Mutations in a minibinder against a Streptomyces broussonetiae ATP-grasp protein

The binder covered a helical stretch on the surface of an ATP-grasp domain-containing protein from Streptomyces broussonetiae, together with a nearby histidine-bearing loop. Every structure and outcome here came from prediction, and none was measured in a laboratory.

Target sequence: MADLVLGISAYYHDSAAALVADGVPVAAAQETFTFEGRTSVLGVTDKLLGPTPHFVELGHTFPSALADEATAAAELAVAALDAPGFDFGPAHVEAKLTPRGPVLIEVNAHTGGDFIPDLVHHATGVELLRQSVVAHSGGRPDLTPTRAEGAAIRFIAGRSGTVTGVPDPGVLANFPSVVAFRTKAEAGRRTVWPSHSHERLGHVMTRAASPARAAVQADAALAHLAPVYEE

Starting binder, a 79-residue minibinder: DFDDFDDYNEDLPPFERALNLFLKFLRKKGINFGKIGNRELISELIKILDDLLKEYDEDYKEIIDYIQLIKDVLKEQIK

Backbone model:
């Protein structure tokens, strides 16, 4: 075990680039917005999945660190929306990134959940949720990025057992990259390894000059939010 | 205790549930997609969203925030 990778080893794994190079597909999502016959790709998110059989999301990093694969995934998303004639509003597309190209998993004709629109906002300045309301209310959405940075979220997975202590989130003042967090853990509550997203115990979200830096800082901050368990 | 948003479509993200309630109201009023140019109708929608906000407490903060976002956009359209 890497002794002082600051407790992030449970959530930190090989980079997405290393995984794809080894032939391991990487889960991704594409956020798009179609208006007046044109589809804008807001970006591609790398998804960090938990273990089998449930694959509960443990985090997201935006934009994807896999530049060529993300470009191909963006092109796949546009093609997947064009084929059925999708012509208005945001879409959330899911794919796997592989060395042989992206593989389409799902198309949703709505914004994504799991705070992905917030990551888009922090990284690019585009308020995707606000622009969805603008467009649906008859206005013209502004999808112009005002910055090209990175954002990441990491979820607190917890473990099976009874929580005996909850860290003071005031320690996050030492992480200026943290833009949002929530902890749901309470002393005396019993928790389980998550099999569904609602069983996650909170999250921390970061913004930084690059997605890789945001991810490292989210992992570092996450290590300070782990609940303490008995036994 | 259920949130009414959860009862309508539990598969959607909370923002999309809030947006769907707003859009259902528009359809019931016979309003299709397009620019909402009637200031009186927009003011009526804002009142309805204000009343919805009163029915939720801090346990529903994410949904409250999304309803507030919808209201803020509507207010900007009538400036």
């Amino acid at each position: 075990m890497a002794d002082l990778v600051l407790g992030i080893s449970a959530y930190y794994h090989d980079s997405a680039a290393a995984l794809v190079a080894d032939g391991v597909p990487v889960a991704a999502a594409q956020e798009t917005f179609t208006f007046e016959g044109r589809t804008s790709v807001l970006g591609v998110t790398d998804k960090l999945l938990g273990p089998t059989p449930h694959f509960v999301e443990l985090g997201h990093t935006f934009p994807s660190a896999l530049a060529d694969e993300a470009t191909a995934a963006a092109e796949l998303a546009v093609a997947a929306l064009d084929a059925p004639g999708f012509d208005f509003g945001p879409a959330h597309v899911e794919a796997k990134l592989t060395p042989r190209g992206p593989v389409l998993i799902e198309v949703n004709a709505h914004t994504g959940g799991d705070f992905i629109p917030d990551l888009v906002h922090h990284a690019t300045g585009v308020e995707l949720l606000r622009q969805s309301v603008v467009a649906h209310s008859g206005g013209r959405p502004d999808l112009t990025p005002t910055r090209a940075e990175g954002a990441a979220i990491r979820f607190i997975a917890g473990r099976s057992g009874t929580v005996t202590g909850v860290p003071d989130p005031g320690v996050l003042a030492n992480f200026p990259s943290v833009v949002a967090f929530r902890t749901k853990a309470e002393a005396g509550r019993r928790t389980v390894w998550p099999s569904h997203s609602h069983e996650r115990l909170g999250h921390v979200m970061t913004r930084a000059a690059s997605p890789a830096r945001a991810a490292v800082q989210a992992d570092a901050a996450l290590a300070h939010l782990a609940p303490v368990y008995e036994e | 205790d259920f949130d009414d948003f959860d009862d309508y479509n539990e598969d959607l993200p909370p923002f999309e549930r809030a947006l769907n309630l707003f859009l259902k109201f528009l359809r019931k009023k016979g309003i299709n997609f397009g620019k909402i140019g009637n200031r009186e109708l927009i003011s009526e929608l804002i009142k309805i969203l204000d009343d919805l906000l009163k029915e939720y407490d801090e346990d529903y903060k994410e949904i409250i925030d999304y309803i507030q976002l919808i209201k803020d956009v509507l207010k900007e359209q009538i400036k």

The binder's first and third helices lay against target residues Leu129 to Ser137. The loop leading into helix 1 met the target's His110 to Gly113, and the loop after it reached the target's Ser137 and Gly138. Each mutation was made in the binder, on the running best.

Mutant 1. Phe15→Leu replaced a helix 1 ring that rested on the target's Leu129, Ser132 and Val133. The variant was predicted to bind far worse than the starting design. The model could no longer place the binder with confidence. Leucine is hydrophobic too, but probably lacked the size and flat face to fill this patch.

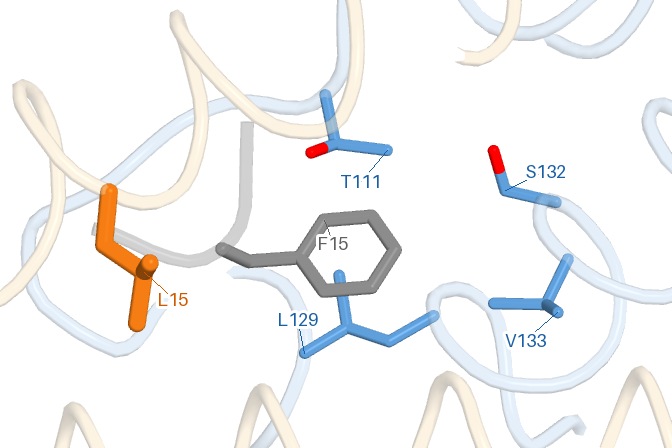
Phe15→Leu near target Thr111, Leu129, Ser132 and Val133, with the old side chain gray, the new one orange and target residues blue. In every panel, a dashed line is a polar contact in that particular model; the text goes by what most predictions agree on, which may be fewer bonds.

Mutant 2. Phe22→His changed a helix 1 residue that only grazed the target's Ser137. With histidine introduced, the modelled complex was much weaker. No reliable docking emerged. So light a contact hardly explained the loss; the phenylalanine may have supported the binder's own core, where a polar ring would fit poorly.

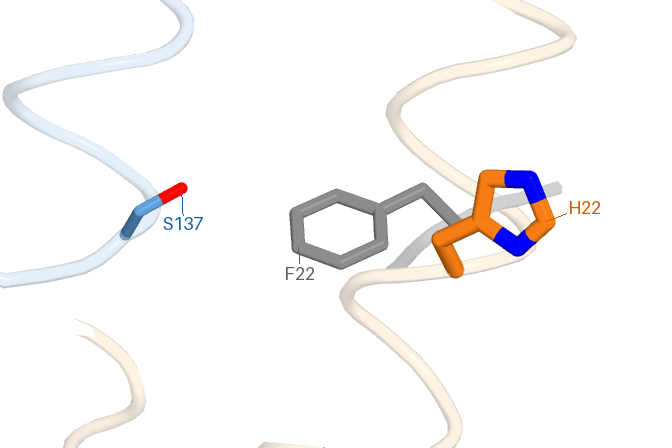
Phe22→His beside target Ser137.

Mutant 3. Gly37→Tyr added a large ring at a loop position with no lasting target contact. Its predicted effect on binding was essentially nil, and the running best stood. The tyrosine found no partner either. Nearby, binder Lys35 left the target's Gly138, and binder Ile36 lost its backbone hydrogen bond to Ser137, apparently at little cost.

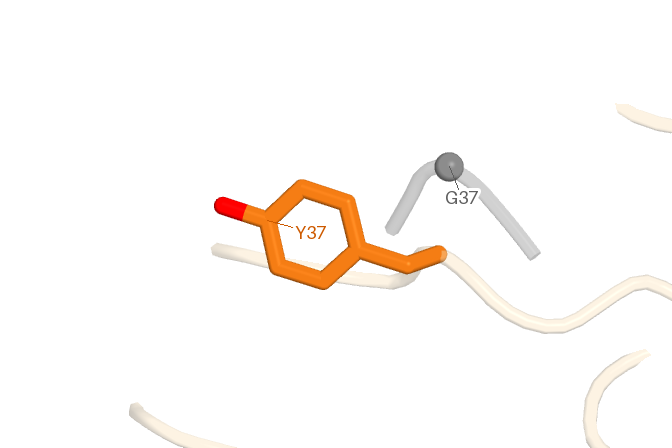
Gly37→Tyr, with no target residue near enough to draw.

Mutant 4. Ile36→Lys altered the loop residue that lay against the target's Ser137 and shared a backbone hydrogen bond with it. The swap left a far weaker predicted binder. The lysine made no stable contact, the binder shifted, and its Glu16 and Lys35 stopped packing against target Thr111 and Gly138, respectively. Since mutant 3 had tolerated losing the backbone bond, the hydrophobic side chain was probably what mattered, perhaps by holding the loop in shape.

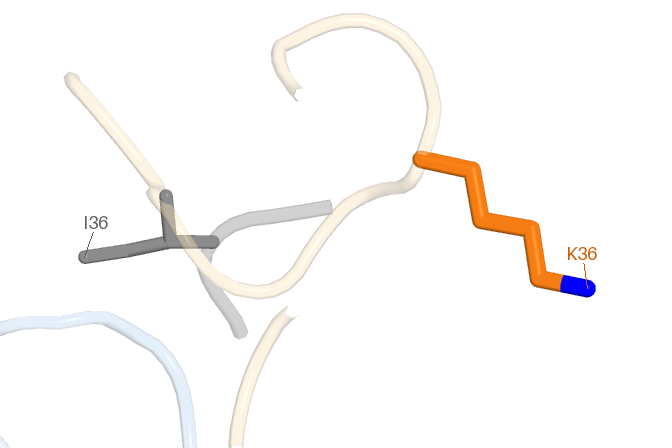
Ile36→Lys, with no target residue in range.

Mutant 5. Leu12→Met changed a loop residue that leaned on the target's His110. Once it was introduced, the binder was expected to hold less tightly. Methionine did not stay on the histidine, and the two loop contacts lost in mutant 3 disappeared again. The branched, less flexible leucine may have sat better against the ring.

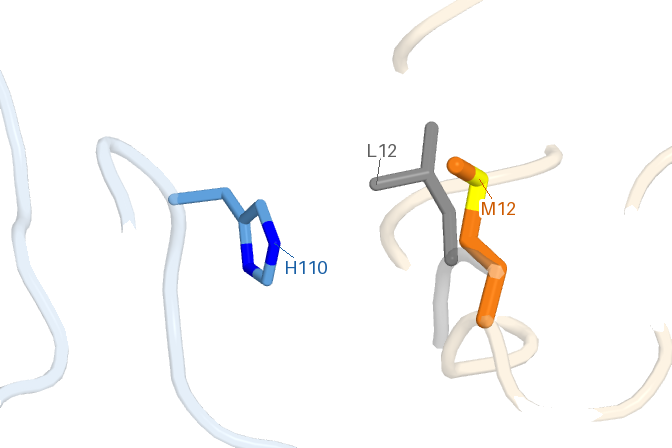
Leu12→Met beside target His110.

Mutant 6. Asn38→Ser shortened a loop residue that had no consistent contact with the target. This variant was predicted to bind better and became the running best. Serine also stayed clear of the target, while the Lys35 contact with target Gly138 and the Ile36 backbone bond to target Ser137 went away. The contacts did not explain the gain, though a changed loop conformation was a possibility.

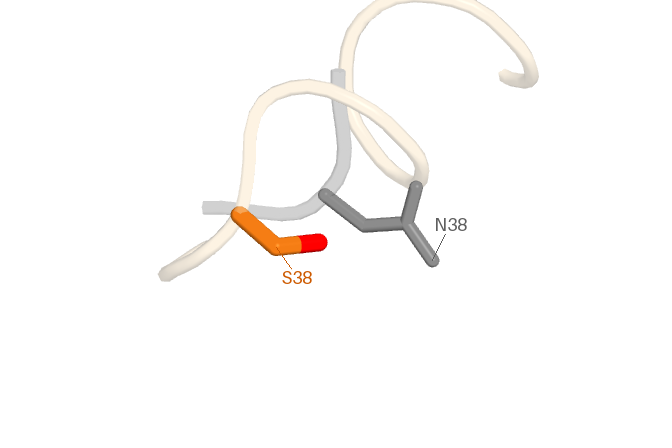
Asn38→Ser, with no target residue close enough to show.

Mutant 7. Gly37→Tyr was tried next to the new Ser38, the glycine still making no regular target contact. The computed complex was much weaker. This time the tyrosine lay on the target's His136 and Ser137 and hydrogen-bonded to the His136 backbone, and binder Gln77 gained packing on Ser137. But the binder moved, pulling its Leu12 and Pro13 off target His110, and Pro13 off Gly112. The new contacts seemed a poor trade for that grip.

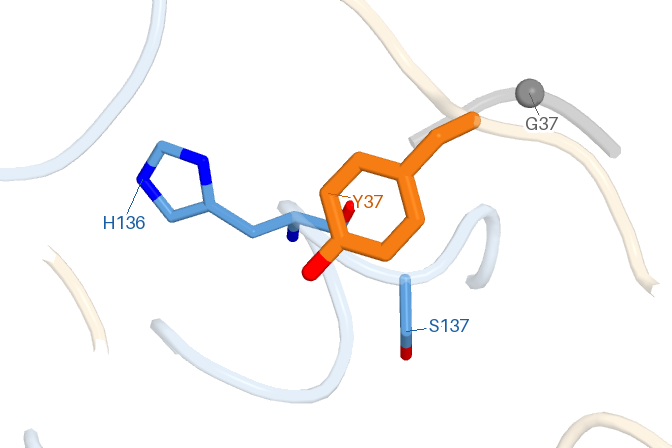
Gly37→Tyr with target His136 and Ser137.

Mutant 8. Glu76→Asp shortened a helix 3 acid that formed a salt bridge with the target's Arg130. It improved predicted binding and joined Ser38 in the running best. The salt bridge remained. A shorter side chain has less freedom to lose on pairing, which might have helped, but the contacts themselves showed no difference.

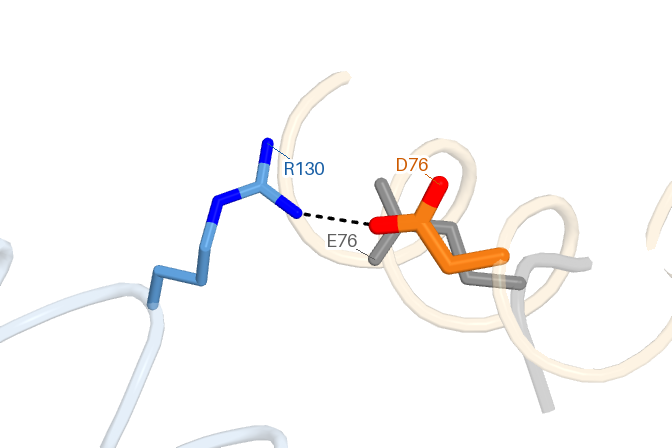
Glu76→Asp facing target Arg130.

Mutant 9. Gly37→Tyr was placed in the design carrying both Ser38 and Asp76, again replacing a glycine without a steady partner. The binder ended up far weaker in the prediction. The tyrosine held no target contact, and the pose changed: binder Phe33 left target Ser137 and met Phe88, while binder Leu23 gained contact with His136. With Ser38 present, the loop may have needed glycine's flexibility or small size.

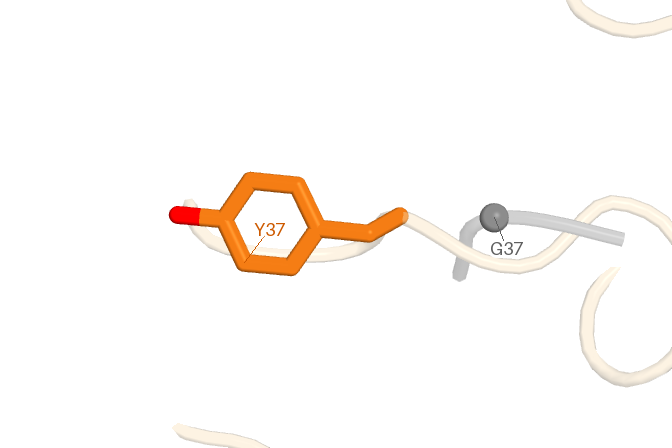
Gly37→Tyr, with no target residue within drawing distance.

Mutant 10. Glu16→Gln removed the charge from a helix 1 residue that touched the target's His110 and Thr111 and hydrogen-bonded to Thr111, including its backbone. Modelled binding became weaker. Glutamine kept only the His110 contact. A carboxylate accepts hydrogen bonds more strongly than an amide, which probably suited the threonine's backbone NH and hydroxyl.

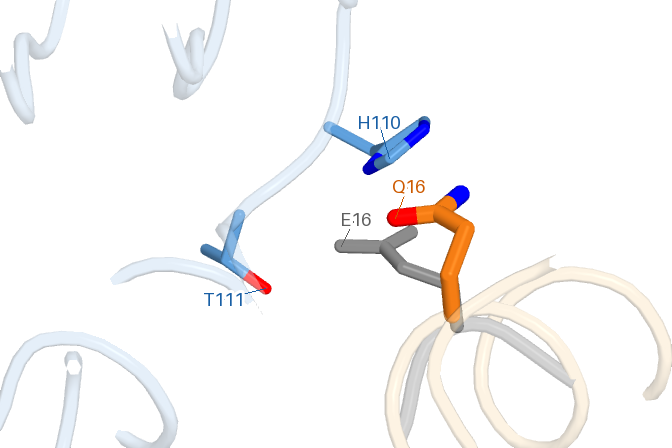
Glu16→Gln with target His110 and Thr111.

Mutant 11. Val73→Thr put a hydroxyl in place of a methyl on helix 3, where valine nestled among the target's Arg130, Val133 and Val134. The variant was predicted to bind worse. Threonine kept the first two contacts but lost Val134. The two side chains are similar in shape, so polarity in a greasy spot was the likely cause.

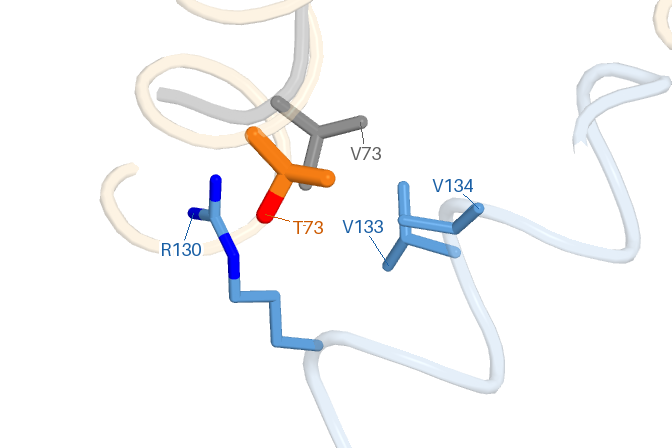
Val73→Thr among target Arg130, Val133 and Val134.

Mutant 12. Leu26→Glu brought a charge to a helix 1 position that had no persistent target contact. With it, the predicted complex was much weaker. The glutamate just brushed the target's His136, while binder Phe33 lost its contact with His136 and binder Gln77 its hydrogen bond to Ser137. Leucine had perhaps braced these residues from within the binder.

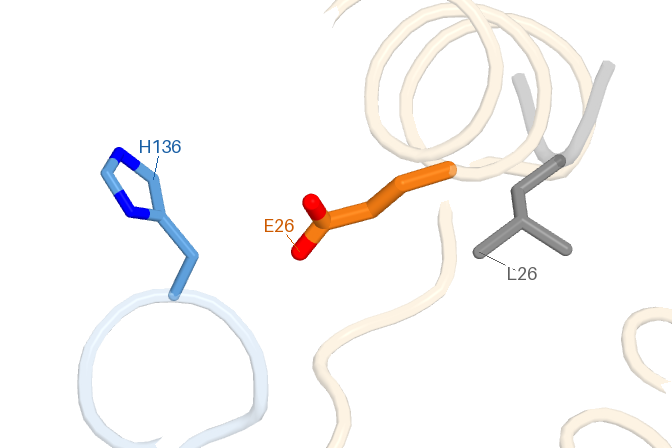
Leu26→Glu near target His136.

Mutant 13. Tyr66→Trp enlarged a helix 3 ring that lay on the target's Leu129. It sharply reduced computed binding. The binder's position became uncertain, leaving no new contacts to interpret. The larger indole may not have fitted beside the leucine, or the tyrosine hydroxyl may have been missed.

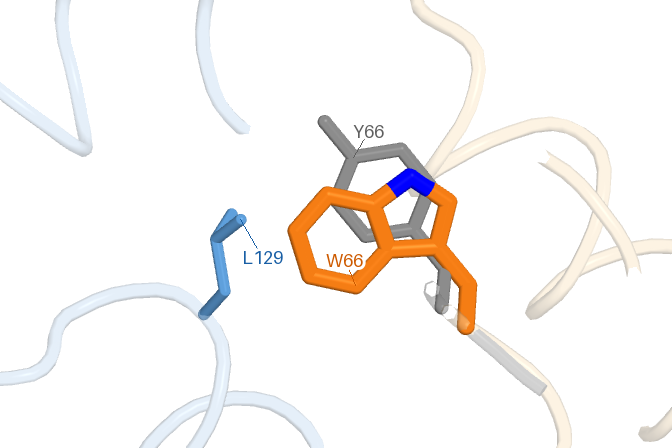
Tyr66→Trp beside target Leu129.

Mutant 14. Leu69→Glu made an acid of a helix 3 residue that pressed on the target's Leu129 and Arg130. The result was expected to be a far weaker binder. The model settled on no trustworthy arrangement. Despite the nearby arginine, burying a charge against Leu129 probably cost more than any ion pair could repay.

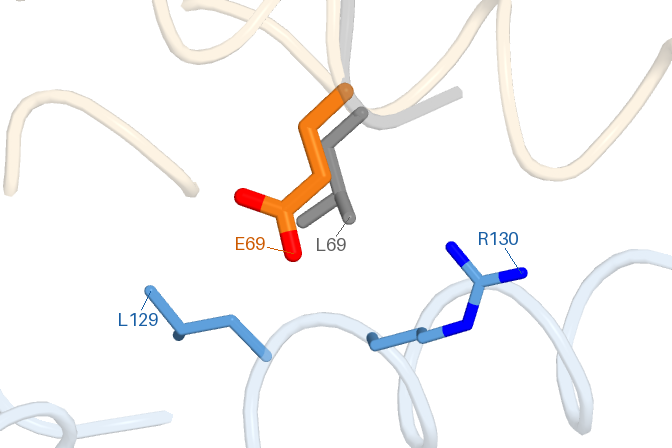
Leu69→Glu with target Leu129 and Arg130.

Mutant 15. Glu16→Asp shortened the acid that touched the target's His110 and hydrogen-bonded to Thr111. Predicted binding became neither tighter nor weaker, so glutamate stayed. Aspartate preserved all those interactions, and binder Phe15 and Leu69 picked up contacts with target Thr111 and Val133, respectively. Taken with mutant 10, this suggested that charge mattered more than length here.

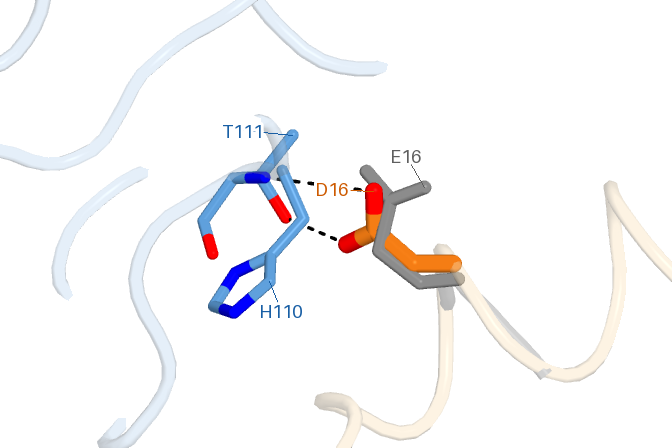
Glu16→Asp with target His110 and Thr111.

Mutant 16. Phe15→Leu was repeated with Ser38 and Asp76 present, the ring still covering the target's Leu129, Ser132 and Val133. The variant was predicted to bind far worse. As in mutant 1, the binder could not be placed dependably, suggesting that the improvements elsewhere could not make up for the ring.

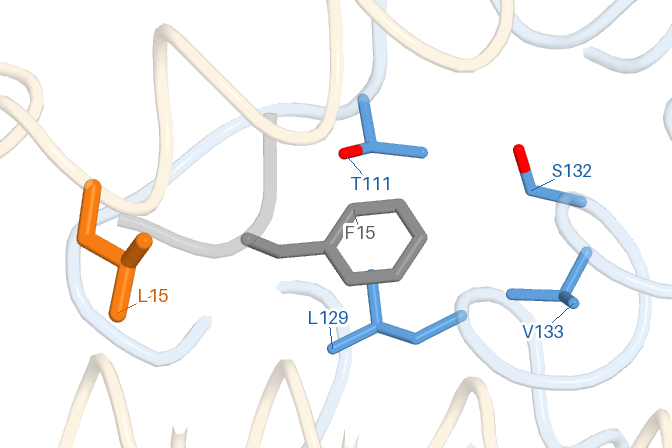
Phe15→Leu near target Thr111, Leu129, Ser132 and Val133.

Mutant 17. Leu12→Met was also revisited on this background, where leucine still touched the target's His110. The modelled complex was much weaker. Methionine kept the histidine contact this time, and binder Leu23 gained one with target His136, so the contacts did not account for the drop. Both attempts favored leucine, and simply reaching His110 appeared insufficient.

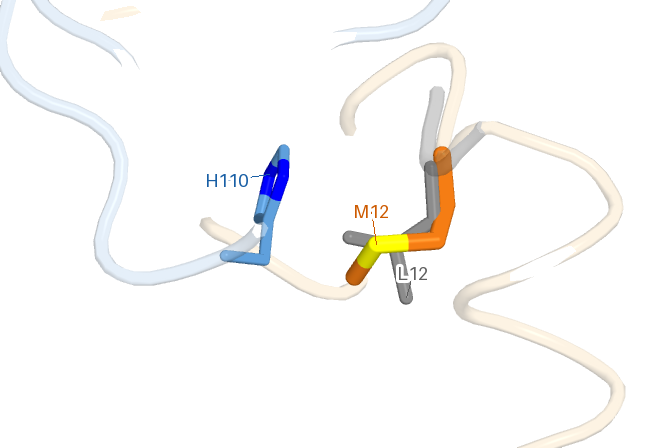
Leu12→Met next to target His110.

The best design overall was mutant 8, carrying Asn38→Ser/Glu76→Asp. It was predicted to bind far better than the start, with a confidently modelled interface.

Final binder: DFDDFDDYNEDLPPFERALNLFLKFLRKKGINFGKIGSRELISELIKILDDLLKEYDEDYKEIIDYIQLIKDVLKDQIK

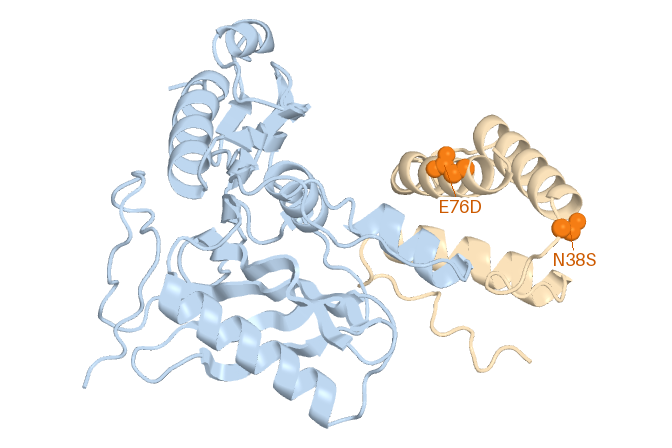
The whole final complex, with the target pale blue, the binder pale orange and the side chains of Ser38 and Asp76 as orange spheres.

The predictions favored a hydrophobic cover over the target's Leu129, Val133 and Val134, supplied by binder Phe15, Tyr66, Leu69, Ile70 and Val73. Fit mattered: phenylalanine beat leucine at 15, tyrosine beat tryptophan at 66, and polar replacements at 69 and 73 lost ground. Around this patch they favored two acids, glutamate or aspartate at binder position 16 for the target's Thr111, and preferably aspartate at 76 for its Arg130.

At one end, binder Leu12 and Pro13 held the target's His110 loop, with leucine preferred over methionine. At the other, binder Leu19, Phe33, Gly34 and Gln77 engaged target His136 and Ser137, though those four were never varied. Away from the main contacts, the predictions favored serine at binder position 38 with glycine rather than tyrosine beside it, and argued against polar or charged replacements for Phe22, Leu26 and Ile36, even where these scarcely met the target.